# Designing a minibinder for a Streptomyces PfkB family carbohydrate kinase

The target is a PfkB family carbohydrate kinase from Streptomyces, possibly just one domain of it.

Target sequence: MVESGDPAGARGRLRGLFVGLCTLDVVQLVDRVPGANEKLTAREQVVAAGGPAANAAVTFAHLGGAATLLTAVGHHPLGVAVAADLDRQGVTVVDLAAGSAEPPAVSSVLVTAAGDD

Starting binder: EFVAKASGGGGADFYFIFEDEDEEDIVEEAKAIPEELEELKQVLSEEQMKKLLETEPFEDFMKDIREAIKEGKLSEEDKKELEEILEKLEKLV

The two are predicted to dock like this:
């Protein structure tokens, strides 16, 4: 018995609404932790939108859901970069801070091979 | 249905998951909404709240509430509760 009266696109498609501030996450792979006043060049760098709500929205979209994230973007270049990353990953972004010049928080993490046991 | 916990950093993290469900499930989902909206009102302006309520997920959810009320599969108590919730939400839009 087949009850296929459901409109197209309703095949387990969940709708998610996520609300929260984003960060700009910068993760850099270095050979070792730099000492005082030492400069190291990262071997690799990843820059992406972060924050709990953003991460949940991206995961939800990757699992096939329709994700909408309400967050603060404004017009600061870093905020725009965060929104662009989210859009690229399939998250619909709604800006709660249009007109704001404030940047997002930046989270910076160094990763070393010594910590990769 | 679930409810995100508030988080630090001067903002709250909230999650609303809306399913295409039977009328019984929508009653449980709808009962949680007023409390969550009150928490959000502490951190969102009226304009921002309208943007939230005007999103497609919320508009679809309100449509589902209206349909559940019309189908008449609910107890009178549940139907009355949904009608009260719907009235509150419609005043915010």
């Amino acid at each position: 018995m087949v009850e296929s009266g459901d409109p197209a696109g309703a095949r387990g498609r969940l709708r998610g609404l996520f609300v929260g501030l984003c960060t700009l996450d910068v993760v850099q792979l270095v050979d070792r932790v730099p000492g005082a006043n030492e400069k190291l060049t990262a071997r690799e760098q990843v820059v992406a939108a972060g924050g709990p709500a953003a991460n949940a929205a991206v995961t939800f979209a990757h699992l096939g859901g329709a994700a909408t994230l309400l967050t603060a973007v404004g017009h600061h270049p870093l905020g725009v970069a965060v929104a662009a990353d989210l859009d690229r990953q399939g998250v619909t972004v709604v800006d709660l801070a249009a007109g704001s010049a404030e940047p997002p928080a930046v989270s910076s993490v160094l990763v070393t091979a010594a910590g990769d046991d | 249905e679930f409810v995100a916990k508030a988080s630090g950093g001067g903002g709250a993290d909230f999650y609303f998951i809306f399913e295409d469900e039977d009328e019984e499930d929508i009653v449980e989902e709808a009962k949680a909404i007023p409390e969550e909206l009150e928490e959000l009102k502490q951190v969102l302006s009226e304009e921002q709240m309208k943007k939230l309520l005007e999103t497609e997920p919320f508009e679809d959810f309100m449509k589902d509430i209206r349909e559940a009320i019309k189908e008449g599969k609910l107890s009178e108590e549940d139907k009355k509760e949904l009608e009260e919730i719907l009235e509150k939400l419609e005043k915010l839009v």

All structures and outcomes here are computed predictions, not laboratory measurements.

## Candidate 1: D64Y

The binder's Asp64, in its third helix, forms a salt bridge with target Arg15. Is D64Y an upgrade over the starting design?

Prediction: Yes, it's an upgrade, and D64Y is kept. Tyr64 makes no lasting target contact, but the pose shifts. Target Arg15 pairs with binder Glu19 in place of Asp20, binder Asp13 settles against target Pro52, and binder Phe18 replaces Phe16 against target Leu17. The gain may come from this repositioning.

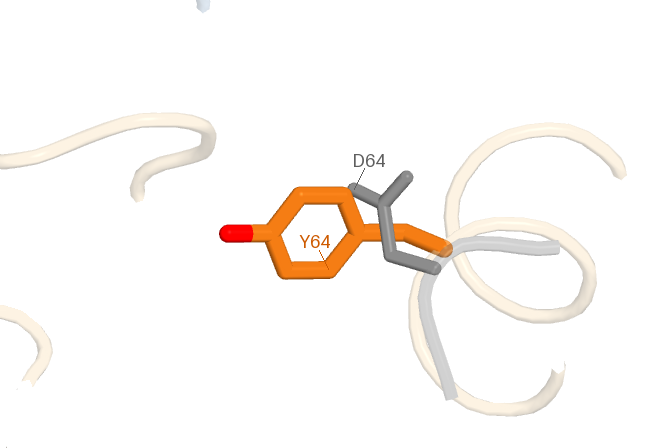
D64Y, with the old binder overlaid on the new pose: old side chain gray, new one orange, and no target residues (blue in other close-ups) near enough to draw. In every panel, a dashed line is a polar contact in that particular model; the text counts only contacts that most of the models share.

## Candidate 2: F16W

Phe16, in the binder's second strand, shares a backbone hydrogen bond with target Leu17. Is F16W expected to enhance or reduce affinity?

Prediction: It is expected to reduce it. Trp16 keeps the bond and adds packing against Leu17, but the pose moves, separating binder Gln48 from target Ala97 and binder Leu52 from target Leu96. The larger ring may disturb the fit of the second helix.

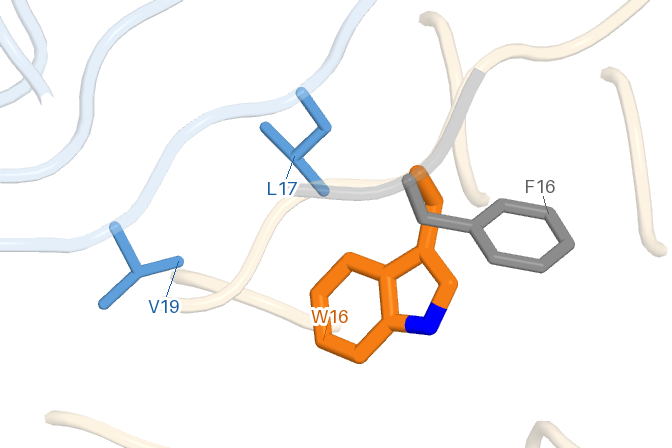
F16W with target Leu17 and Val19.

## Candidate 3: L40I

Leu40, in the binder's first helix, only grazes target Val19. How would L40I change the interaction?

Prediction: It would weaken it greatly. No reliable pose emerges. Isoleucine branches close to the backbone and suits helices less well, so it may upset the binder's own packing.

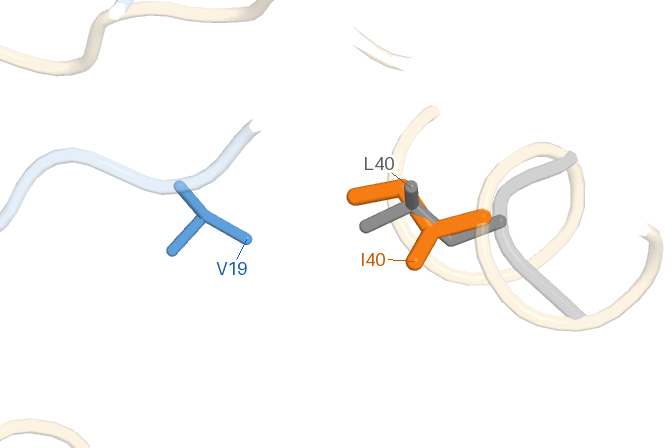
L40I overlaid on the earlier pose, with target Val19.

## Candidate 4: E1G

The binder's first residue, Glu1, lightly brushes target Val33. Is E1G an upgrade over the best design so far?

Prediction: No, it's a large downgrade. The model cannot place the binder with confidence, a result that so faint a contact does not explain.

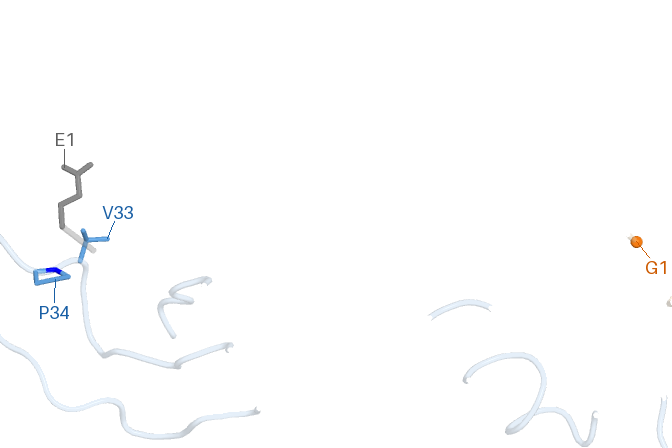
E1G overlaid on the earlier pose, with target Val33 and Pro34.

## Candidate 5: E21N

Glu21, in the loop after the binder's second strand, has no persistent target contact. Should E21N raise or lower affinity?

Prediction: It should raise it, and E21N joins D64Y in the best design so far. Asn21 also stays off the target, and binder Gln48 loses its packing on target Ala97. The contacts offer no explanation, though removing a charge may ease repulsion in this acidic loop.

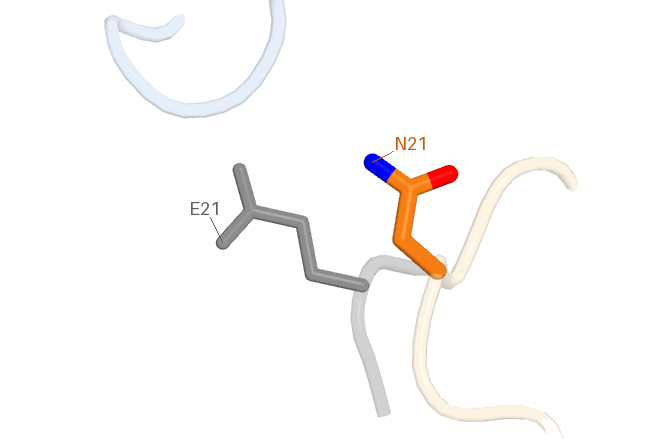
E21N, with no target residue near enough to draw.

## Candidate 6: E36M

Glu36, in the binder's first helix, makes no consistent contact with the target. What would E36M do to the interaction?

Prediction: It would weaken it severely. Exchanging the charge for a hydrophobic side chain leaves the pose uncertain, for reasons the contacts do not reveal.

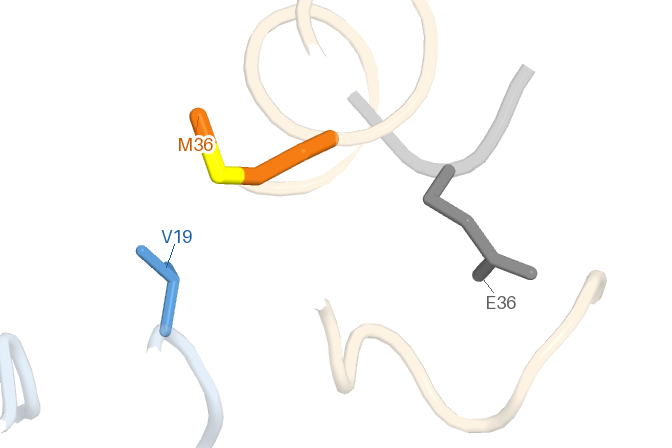
E36M with target Val19.

## Candidate 7: L40R

Binder Leu40 sits at the edge of contact with target Val19. Does L40R improve on the best design so far?

Prediction: No, it's a major downgrade, with no dependable pose. Since both charged arginine and hydrophobic isoleucine fare badly, this helix position may need leucine's particular shape.

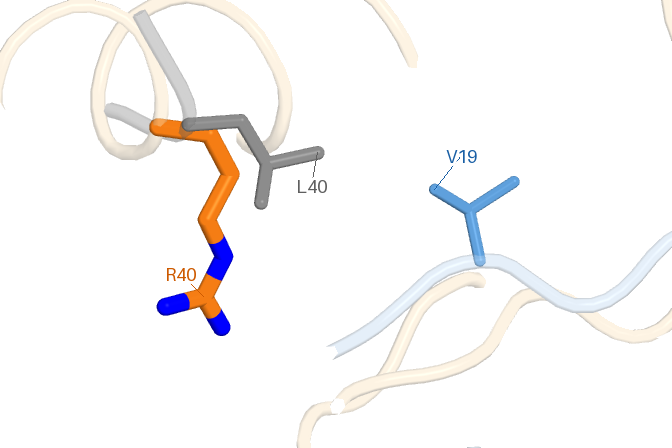
L40R overlaid on the earlier pose, with target Val19.

## Candidate 8: F58D

Phe58, in the binder's third helix, makes marginal contact with target Leu17. Is F58D expected to enhance or reduce affinity?

Prediction: It is expected to reduce it sharply. The binder finds no convincing placement. The ring may support the binder's hydrophobic core, a job a small charged side chain cannot do.

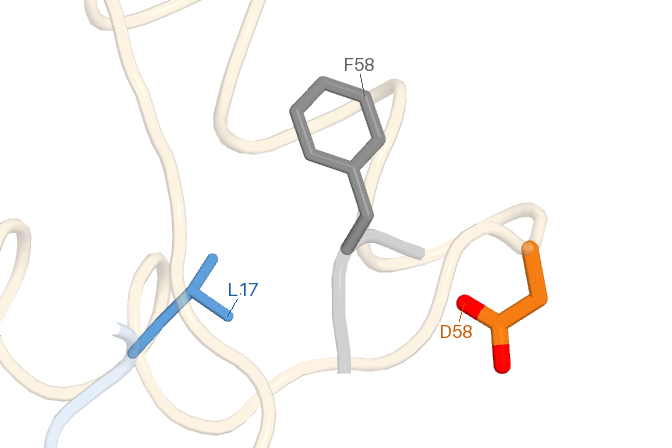
F58D overlaid on the earlier pose, with target Leu17.

## Candidate 9: F16W

Binder Phe16 still bonds to the backbone of target Leu17. How would F16W change the interaction now that E21N is present?

Prediction: It would weaken it greatly. Trp16 again keeps the bond, packs against Leu17 and shifts the pose. This time binder Phe14 loses its packing on target Val19, and binder Phe18 on target Arg15 and Gly16. Both attempts suggest that tryptophan's bulk costs contacts elsewhere.

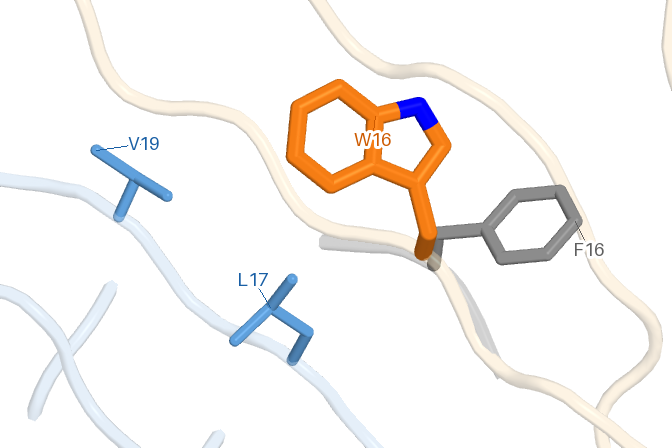
F16W in the E21N background, with target Leu17 and Val19.

## Candidate 10: I17R

Ile17, in the binder's second strand, rests against target Phe18 and Phe60. Is I17R an upgrade for binding?

Prediction: No, it's a steep downgrade. Arg17 reaches Phe60 but not the target's Phe18. Binder Leu40 and Val43 now meet target Leu21, while binder Phe18 leaves target Gly16. A charge probably suits this aromatic patch poorly, especially near target Arg15.

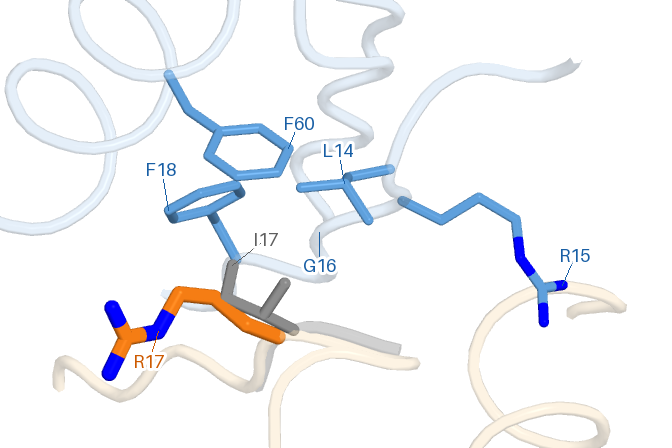
I17R with target Leu14, Arg15, Gly16, Phe18 and Phe60.

## Candidate 11: K5R

Lys5, in the binder's first strand, skims target Ser107. Should K5R raise or lower affinity?

Prediction: It should do neither, and Lys5 stays. Arg5 preserves the charge and makes no lasting target contact, so little seems to be at stake.

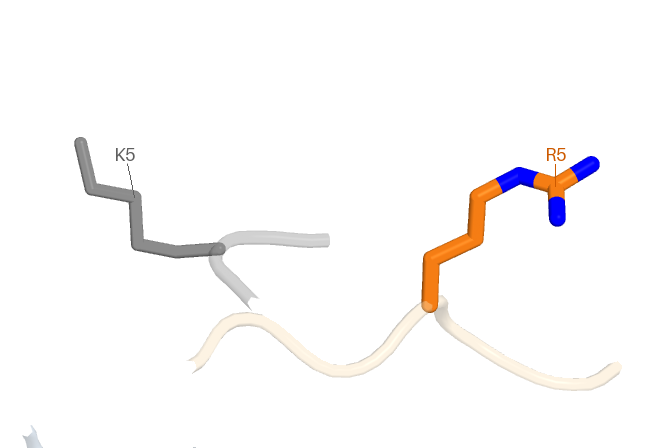
K5R, with the old binder overlaid on the new pose and no target residue near enough to draw.

## Candidate 12: D13N

Asp13, in the loop before the binder's second strand, lies against target Pro52 and Ala53. How would D13N change the interaction?

Prediction: It would strengthen it, and D13N is carried forward. Asn13 retains only the Pro52 contact. Binder Leu52 gains packing on target Val19, while binder Pro57 leaves target Leu70. A neutral amide is probably easier than a charge to place against this nonpolar surface.

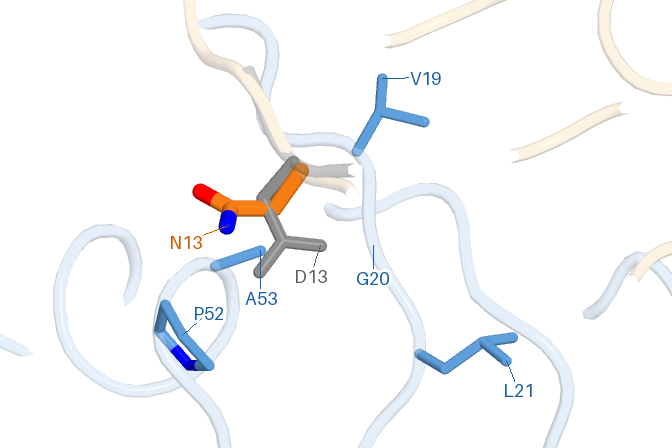
D13N with target Val19, Gly20, Leu21, Pro52 and Ala53.

## Candidate 13: F2G

Phe2, in the binder's first strand, leans on target Val33. Is F2G an upgrade over the best design so far?

Prediction: No, it's a sideways move, and Phe2 stays. Glycine gives up the contact, which suggests that this packing contributes little.

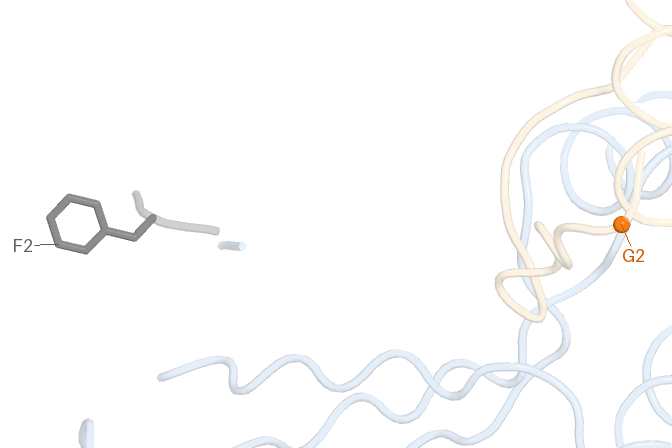
F2G, with the old binder overlaid on the new pose and no target residue near enough to draw.

## Candidate 14: I17V

Binder Ile17 now nestles against target Phe60. Is I17V expected to enhance or reduce affinity?

Prediction: It is expected to do neither, so Ile17 remains. Val17 keeps the contact. Unlike arginine, valine is hydrophobic and well suited to a strand, which may be enough here.

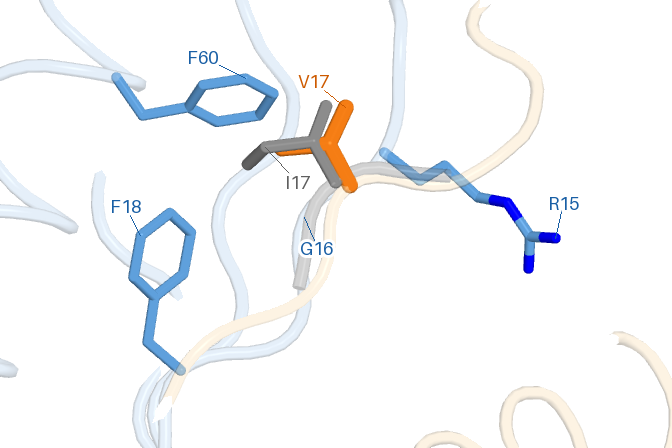
I17V with target Arg15, Gly16, Phe18 and Phe60.

## Candidate 15: F58A

Binder Phe58 just reaches target Leu17 and Leu70. What would F58A do to the interaction?

Prediction: It would weaken it drastically, leaving no trustworthy pose. Neutral alanine fares badly just as aspartate does, pointing to loss of the ring as the shared cause.

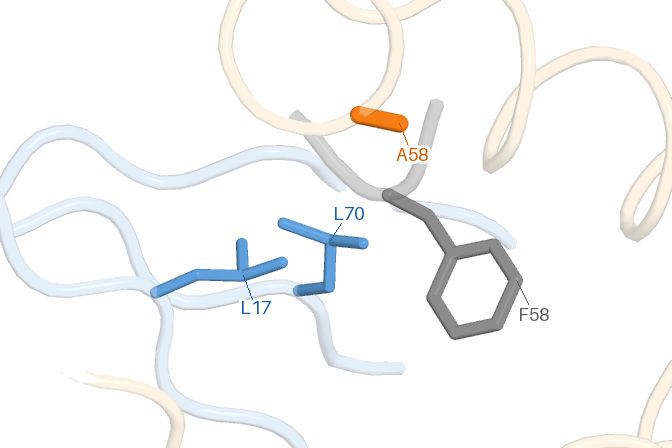
F58A with target Leu17 and Leu70.

## Candidate 16: K51D

Lys51, in the binder's second helix, hydrogen-bonds to the backbone of target Asp95 and lies along target Leu96. Does K51D improve on the best design so far?

Prediction: No, it's a large downgrade, and the pose becomes uncertain. Aspartate lacks lysine's reach and hydrogen-bond donor, and Asp95 may repel it.

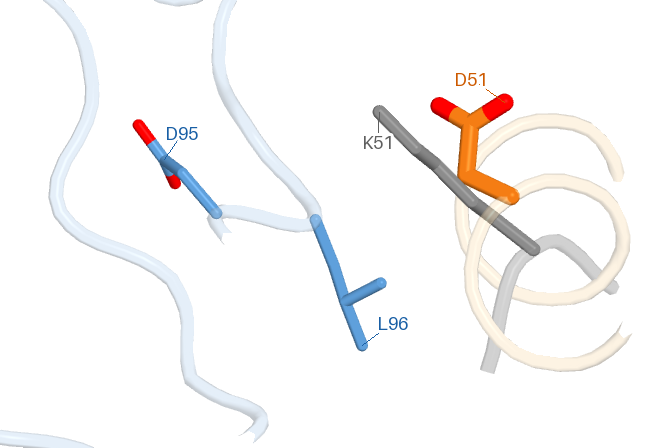
K51D with target Asp95 and Leu96.

## Candidate 17: E19A

Glu19, just past the binder's second strand, now only brushes target Leu14 and Arg15. Should E19A raise or lower affinity?

Prediction: It should do neither, and Glu19 stays. Ala19 still grazes Leu14. The earlier salt bridge has already faded, so there is probably little to lose.

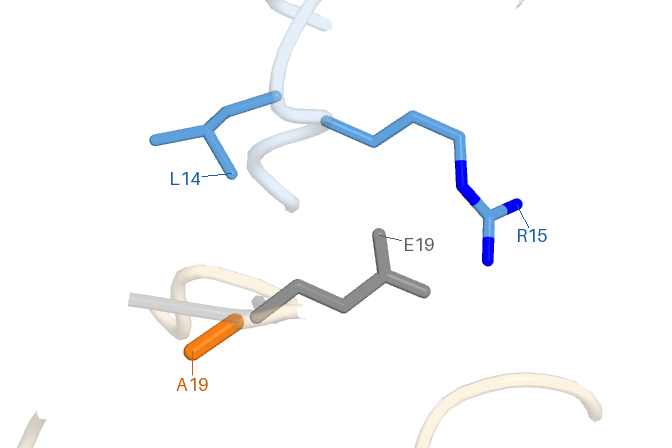
E19A with target Leu14 and Arg15.

## What this target wants

The best design overall combines D64Y, E21N and D13N. It is predicted to bind far better than the starting design, with a confidently modelled interface.

Final binder: EFVAKASGGGGANFYFIFEDNDEEDIVEEAKAIPEELEELKQVLSEEQMKKLLETEPFEDFMKYIREAIKEGKLSEEDKKELEEILEKLEKLV

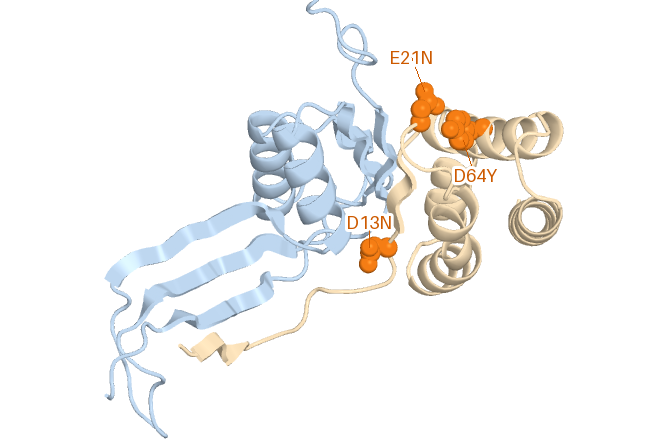
The final complex, with the target pale blue, the binder pale orange and the mutated side chains as orange spheres.

The predictions favor a binder strand paired with the target's own: binder Phe14, Phe16 and Phe18 make backbone hydrogen bonds to target Val19, Leu17 and Arg15, respectively. Hydrophobic side chains line this pairing, with binder Tyr15 against target Phe18 and isoleucine or valine at binder position 17 against target Phe60. Neutral asparagine is preferred to the acids at binder positions 13 and 21, and tyrosine to aspartate at 64.

The binder's helices complete the modelled interface. Its Leu52 covers target Val19, Leu70 and Leu96, and its Phe61 covers target Leu17. Its long, positive Lys51 reaches the backbone of target Asp95, while its acidic Asp60 pairs with target Arg15. Of these helix positions, only 51 is tested by mutation.

Within the binder, the predictions disfavor tryptophan at 16, arginine at 17 and aspartate at 51. They also favor keeping Leu40, Phe58, Glu1 and Glu36: a residue with little or no target contact is not necessarily safe to change.